# Design review: a minibinder for Caenorhabditis bovis galectin

Target, galectin from Caenorhabditis bovis (possibly a single domain): MADGDEFIITAKLFEQNQLSRARALFELYSSSGAIILHFRHDFETPSQKKKIVLNSWSVWGWGNELHHASPFKPGQHVKIHVKKLGDIYEITLTDGVVLTFPHRFSDTQNPTSFYYLGDWTFSKIQMICAKRNSESE

Starting minibinder: MSNALRIHYDADTGAFDIDMDEDFPGTMTVEIIFEDDGITIRVTADEPVDVTVESDDGRVSVEVEQ

The two are predicted to dock like this:
Amino acid sequence: MADGDEFIITAKLFEQNQLSRARALFELYSSSGAIILHFRHDFETPSQKKKIVLNSWSVWGWGNELHHASPFKPGQHVKIHVKKLGDIYEITLTDGVVLTFPHRFSDTQNPTSFYYLGDWTFSKIQMICAKRNSESE
Amino acid sequence: MSNALRIHYDADTGAFDIDMDEDFPGTMTVEIIFEDDGITIRVTADEPVDVTVESDDGRVSVEVEQ
Repeated sequence: MADGDEFIITAKLFEQNQLSRARALFELYSSSGAIILHFRHDFETPSQKKKIVLNSWSVWGWGNELHHASPFKPGQHVKIHVKKLGDIYEITLTDGVVLTFPHRFSDTQNPTSFYYLGDWTFSKIQMICAKRNSESE
Repeated sequence: MSNALRIHYDADTGAFDIDMDEDFPGTMTVEIIFEDDGITIRVTADEPVDVTVESDDGRVSVEVEQ
């Protein structure tokens, strides 16, 4: 995933009475196995506040968590749009809320794989590769 | 000269590796569609692209549109 590339998830969150882990997450990995972007929605439960958590992981462990209010609701169909803009990721949520997350790794460590888990069902994942070079001989 | 797109799906972990030639002169969209009986990978591009998909298990179908 290079600058200008987009990663889009279309999914449905579980209903409140269907929760198992009470969280829904995806992760973008580098080829070295680092987690470039960990995106997690935590469902509201008696022991857990509803929130979005963003983080990264390397051989040194988890980085600093960023917390945001989550606009998602149980049973909602959601679309999450990630765009790589140089040294940040712009994350647009279904309701138009925009979050940012820093690229915490070198310019050569970019997302090459993804993983997902938790109380949602994916219907589609899209990767849109922006035009890189306009000339060749 | 066609640019290469390589997709590897690991059914045991559910991970996708998507690697595209950085010199691709156009735009490209890779869609992964989850179905009850398998996965459809649809590639749409405005320039010629060579697509290679590797899977160690499961039903993966590939569609290429230009």

All structures and outcomes here were computed rather than measured, and real binding may differ.

## Trial 1: P25D

In the P25D variant, predicted binding was about as strong as in the starting design, which remained the running best. The binder's loop proline had grazed target K131. Aspartate brushed target K131 and R132 but formed no salt bridge, despite the complementary charges.

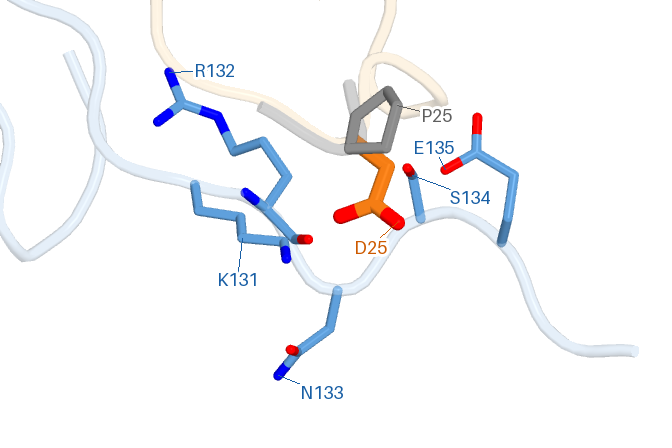
P25D near target K131 and R132, with the old side chain gray, the new one orange and target residues blue. Dashes in these pictures mark polar contacts in a single prediction; a bond that most other predictions lack is treated as absent in the text.

## Trial 2: E22Y, D23A and E31Q

The binder was modified through E22Y, D23A and E31Q, and its predicted affinity fell. Binder E31, on strand 3, had made a salt bridge with target K124 and a hydrogen bond to target Q126, while the two loop residues had little contact. Losing that salt bridge may have mattered, but the variant could not be placed reliably on the target.

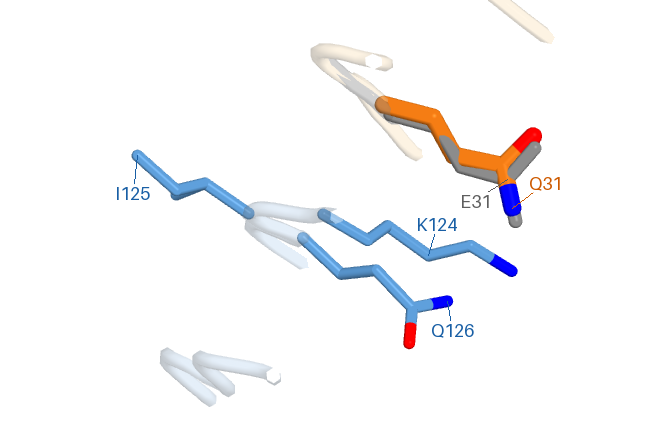
E31Q beside target K124, I125 and Q126.

## Trial 3: G14H, D17A and M28I

The G14H, D17A and M28I variant was compared with the running best, and its predicted binding was judged better. On binder strand 2, H14 rested against target Y116 and formed a backbone hydrogen bond with it, where glycine had only skimmed target F114. D17A gave up a hydrogen bond and packing with target S113, while M28I preserved backbone pairing with target C129. Extended strand pairing at H14 was a plausible cause, though no change was isolated. All three were carried forward.

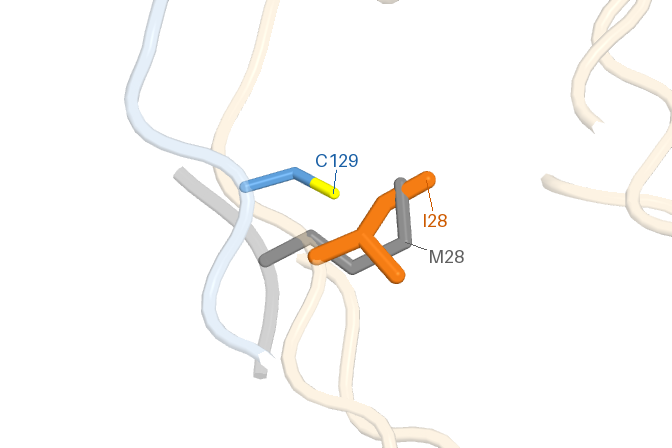
M28I next to target C129.

## Trial 4: I28A

The model suggested that I28A left affinity about where it was. Both residues bonded to target C129 through the backbone, so side-chain bulk appeared unnecessary here. The binder kept I28.

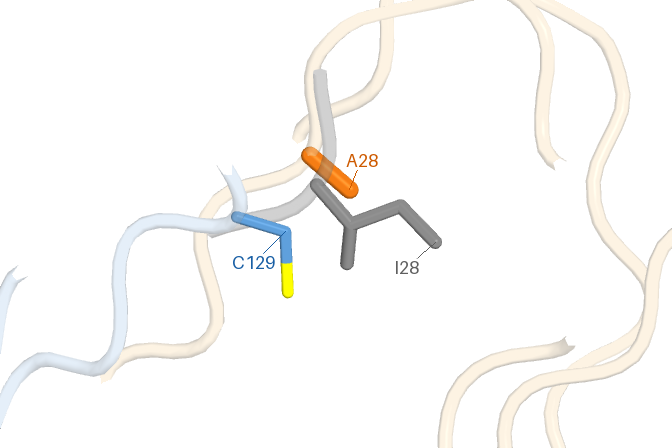
I28A next to target C129.

## Trial 5: I32V

The modelled interaction of the I32V variant lost strength against the running best. Binder I32 had packed against target F114 and paired with the backbone of target I125. In a different pose, valine met target F122 and paired with target S123. The shorter side chain may have held the strands less well in their original alignment.

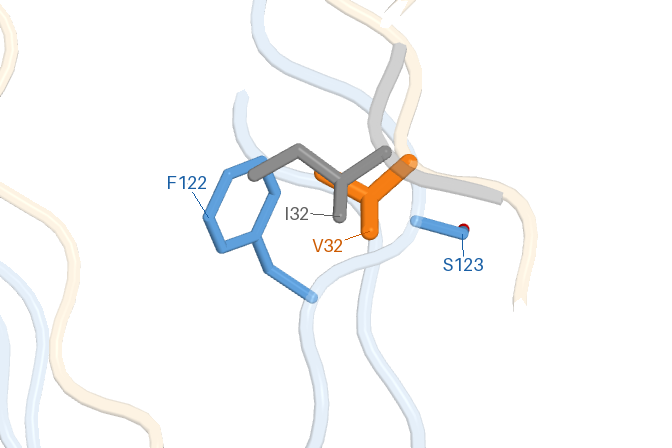
I32V with target F122 and S123, the old binder laid onto the new pose.

## Trial 6: E31K and I33Y

With E31K and I33Y, predicted binding was weaker than in the running best. Binder K31 put a positive charge beside target K124, replacing a salt bridge with likely repulsion. Binder Y33 gained packing against that same lysine, and binder I32 shifted its packing from target F114 to I125. Charge reversal seemed the likeliest cause, although it was not tested alone.

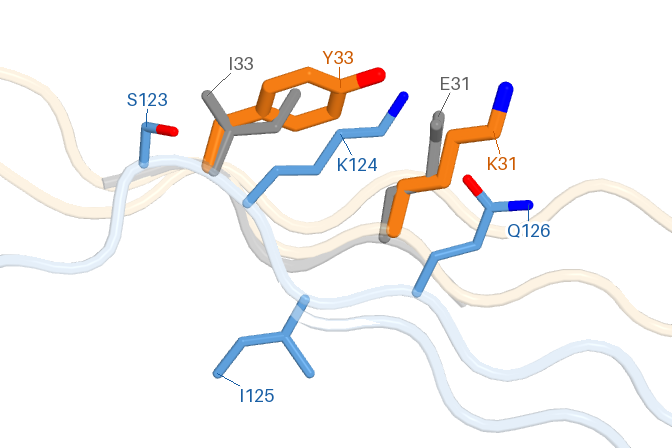
E31K and I33Y along target S123 to Q126.

## Trial 7: A17Y, T27S and E31D

A17Y, T27S and E31D were introduced together, and the binder's expected affinity dropped. Binder D31 retained both the salt bridge to target K124 and the hydrogen bond to target Q126. Binder Y17 leaned on target S113, and S27, like the threonine before it, made only glancing contact. These contacts did not explain the loss.

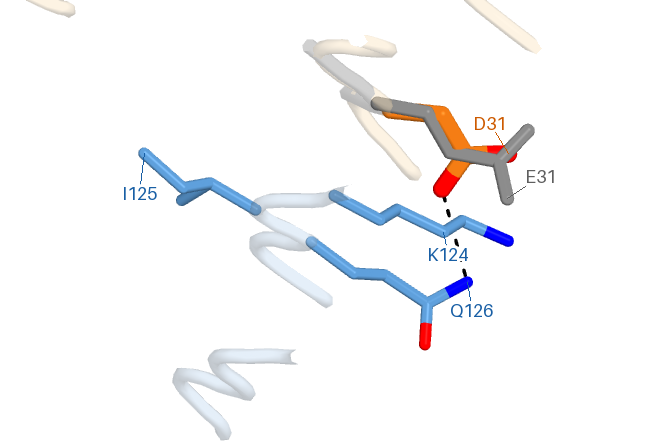
E31D beside target K124, I125 and Q126.

## Trial 8: A15V, E31N and I32M

Set against the running best, the A15V, E31N and I32M variant was predicted to bind worse. Binder N31 still hydrogen-bonded to target Q126 but lacked the charge for a salt bridge with target K124. Binder M32 packed against target I125 instead of F114, and binder V15 stayed peripheral. The backbone bond from binder H14 to target Y116 also disappeared, so several losses could have contributed.

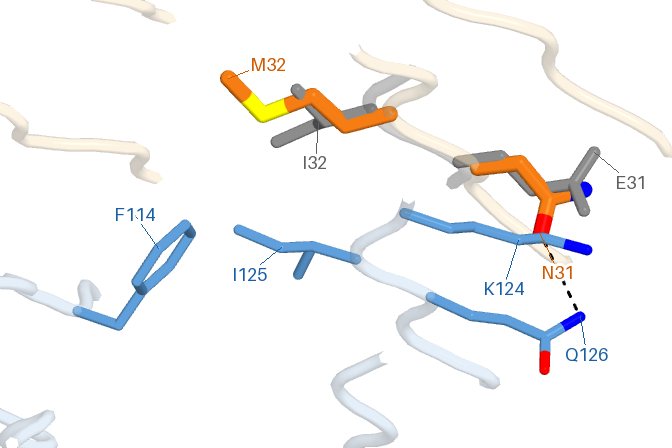
I32M and E31N with target F114, K124, I125 and Q126.

## Trial 9: I18F

The model indicated that I18F left affinity far higher than before. On binder strand 2, isoleucine had packed against target M127. Phenylalanine kept that contact and the backbone bond to target T112, and also packed against target M1, P111, T112 and S113. The larger ring apparently filled a partly hydrophobic space that isoleucine had left open. Nearby, binder F16 gained contact with target F7 and I125, although binder I32 and F34 lost some packing. I18F was carried forward.

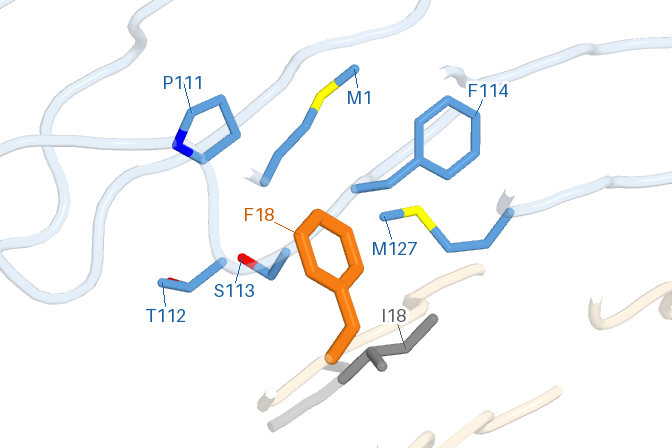
I18F among target M1, P111, T112, S113 and M127.

## Trial 10: A4V and F34I

The computed interaction of the A4V and F34I variant roughly kept the strength of the running best. Binder position 4 made no lasting target contact. F34I lost packing with target K124 and I125 but still met target F122 and paired with target S123, suggesting that the ring was dispensable. Neither change was kept.

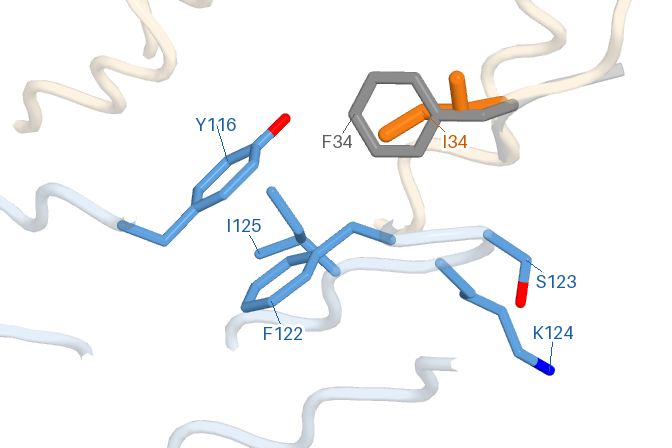
F34I near target Y116 and F122 to I125.

## Trial 11: F24Q, P25D and G26V

In the F24Q, P25D and G26V variant, modelled binding was weaker than in the running best. Binder F24 had lain against target C129 and R132 and bonded to the latter's backbone, whereas glutamine only grazed them. Binder D25 and V26 remained marginal contacts. The loop may have lost an anchor, and a new salt bridge from binder D46 to target K131 evidently did not compensate.

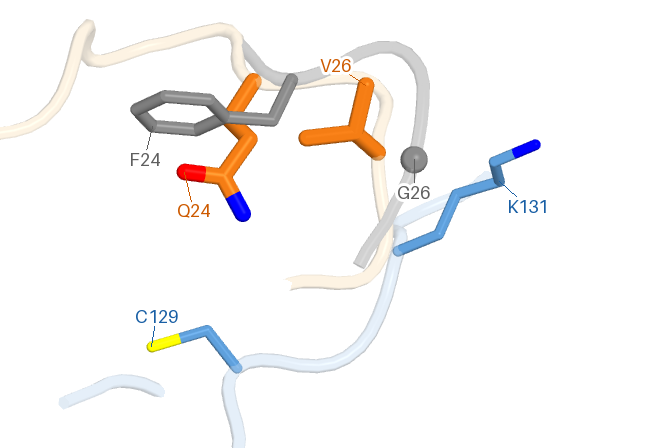
F24Q and G26V near target C129 and K131, the old binder laid onto the new pose.

## Trial 12: A15R and M20E

The binder received A15R and M20E, and its predicted affinity rose. Binder R15 packed against target S113, where alanine had only brushed target F114. M20E kept contact with target M1 and traded packing against target M127 for a salt bridge with target R132, while binder L5 picked up the M127 contact. Together, these gains may have outweighed placing glutamate near the target's negatively charged D5. Both changes were carried forward, their separate effects unknown.

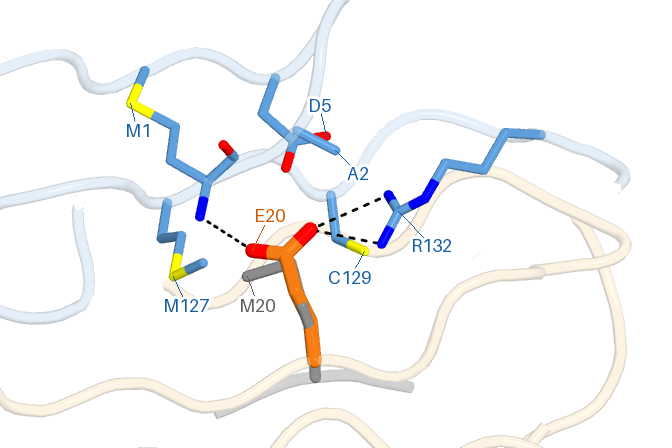
M20E among target M1, D5, M127 and R132.

## Trial 13: T29Y and F34V

The T29Y and F34V variant was weighed against the running best, and its predicted binding was judged about equivalent. Binder Y29 rested on target I128, as threonine had. F34V shed the ring's packing but retained the backbone bond to target S123, again suggesting that a large side chain was optional there. Neither change was kept.

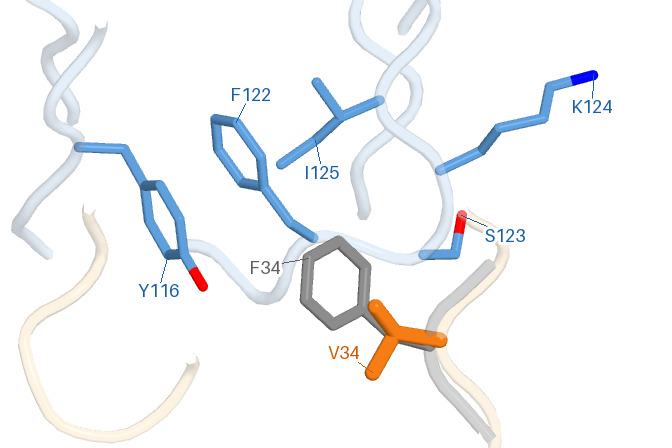
F34V near target Y116 and F122 to I125.

## Trial 14: P25D

According to the model, P25D left affinity far lower than in the running best. Locally, it resembled trial 1, with aspartate skimming target K131 and R132. Elsewhere, binder L5 and F16 lost packing with target M127 and I125 respectively, and binder Y9 lost its hydrogen bond to target Y116. Proline's rigidity may have mattered more in this design than at the start, but the local contacts did not explain the difference.

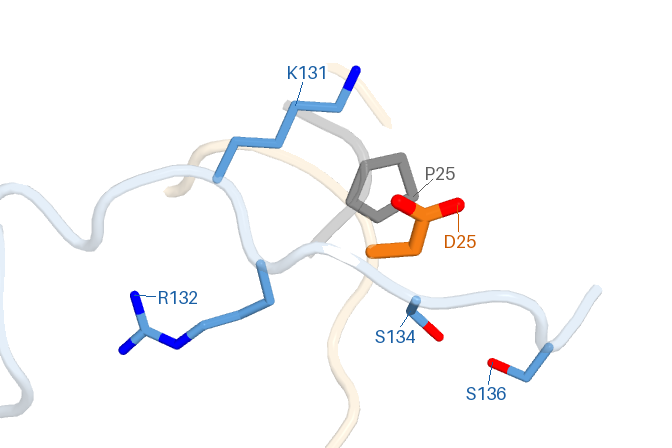
P25D near target K131, R132 and S134.

## Trial 15: N3V

The predicted interaction of the N3V variant lost a great deal of strength against the running best. Neither residue at this loop position touched the target consistently. Binder L5, Y9 and F18 lost contacts with target M127, Y116 and M1 respectively, while binder I32 and F34 gained packing. An indirect effect on the binder's shape was possible, but the cause remained unclear.

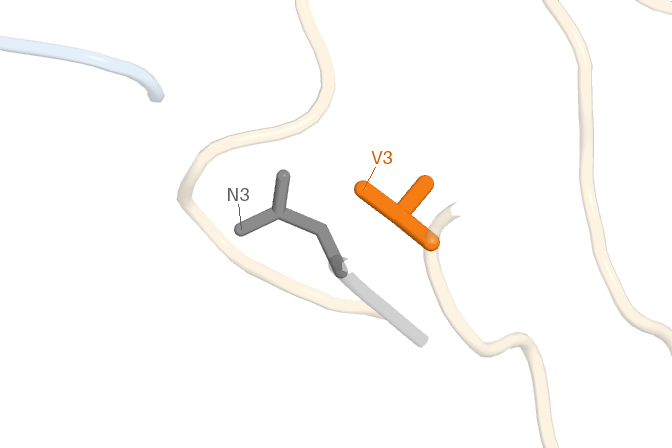
N3V with the old binder laid onto the new pose and no target residue close enough to draw.

## Trial 16: I28E

With I28E, binding was expected to be weaker than in the running best. The backbone bond to target C129 survived, but the adjacent loop's contacts shifted: binder D21 and E22 lost hydrogen bonds to target R132, and binder P25 gained one. Since alanine had been tolerated here, the added charge was a likelier cause than the loss of isoleucine's bulk.

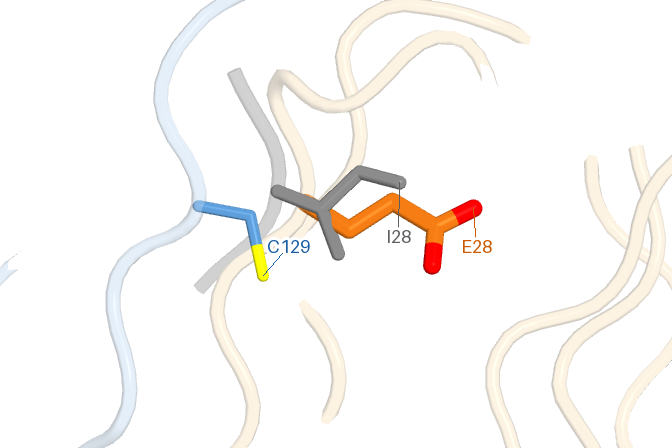
I28E next to target C129.

## Trial 17: F24Q and S61D

The binder was altered through F24Q and S61D, and its computed affinity fell. Binder Q24 kept the backbone bond to target R132 but packed against target K131 in place of C129. Binder position 61 had no stable target contact before or after. As in trial 11, losing aromatic packing against target C129 may have hurt, though F24Q was never tested alone.

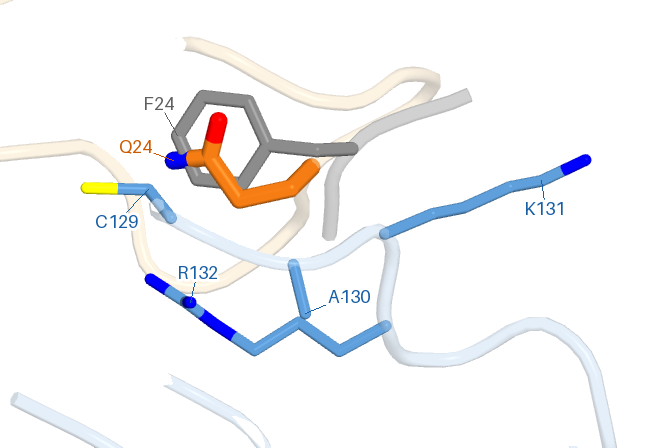
F24Q beside target C129 to R132.

## The design with G14H, A15R, D17A, I18F, M20E and M28I

The overall best came from trial 12. It was predicted to bind far better than the start, with a confidently modelled interface.

Final sequence: MSNALRIHYDADTHRFAFDEDEDFPGTITVEIIFEDDGITIRVTADEPVDVTVESDDGRVSVEVEQ

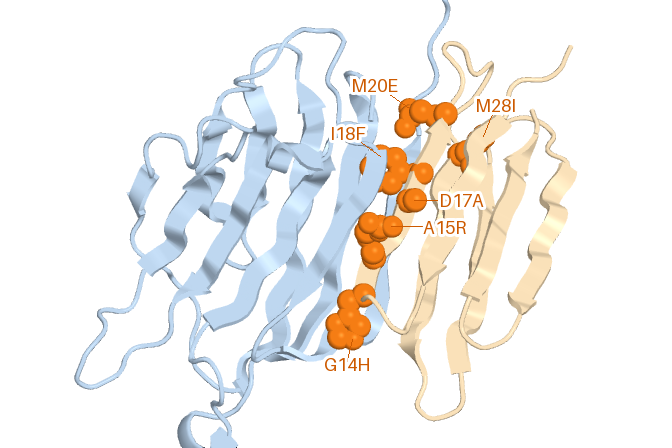
The final complex, with the target pale blue, the binder pale orange and side chains that differ from the start as orange spheres.

The predictions favored a binder that paired strand 2 with target T112, F114 and Y116, and strand 3 with target S123, I125, M127 and C129. The clearest side-chain preference was for phenylalanine at binder position 18, alongside F16. Isoleucine at binder position 32 appeared to preserve the strand alignment. Evidence from combined changes supported binder H14 against target Y116, R15 against target S113, F24 against target C129, and glutamates at binder positions 20 and 31 facing target R132 and K124.

Binder positions 28 and 34 tolerated smaller hydrophobic residues. The predictions argued against glutamate at 28, valine at 3 or 32 and, in the improved binder, aspartate in place of P25. Every variant that replaced binder E31 or F24 was also predicted to bind worse, although each carried other changes.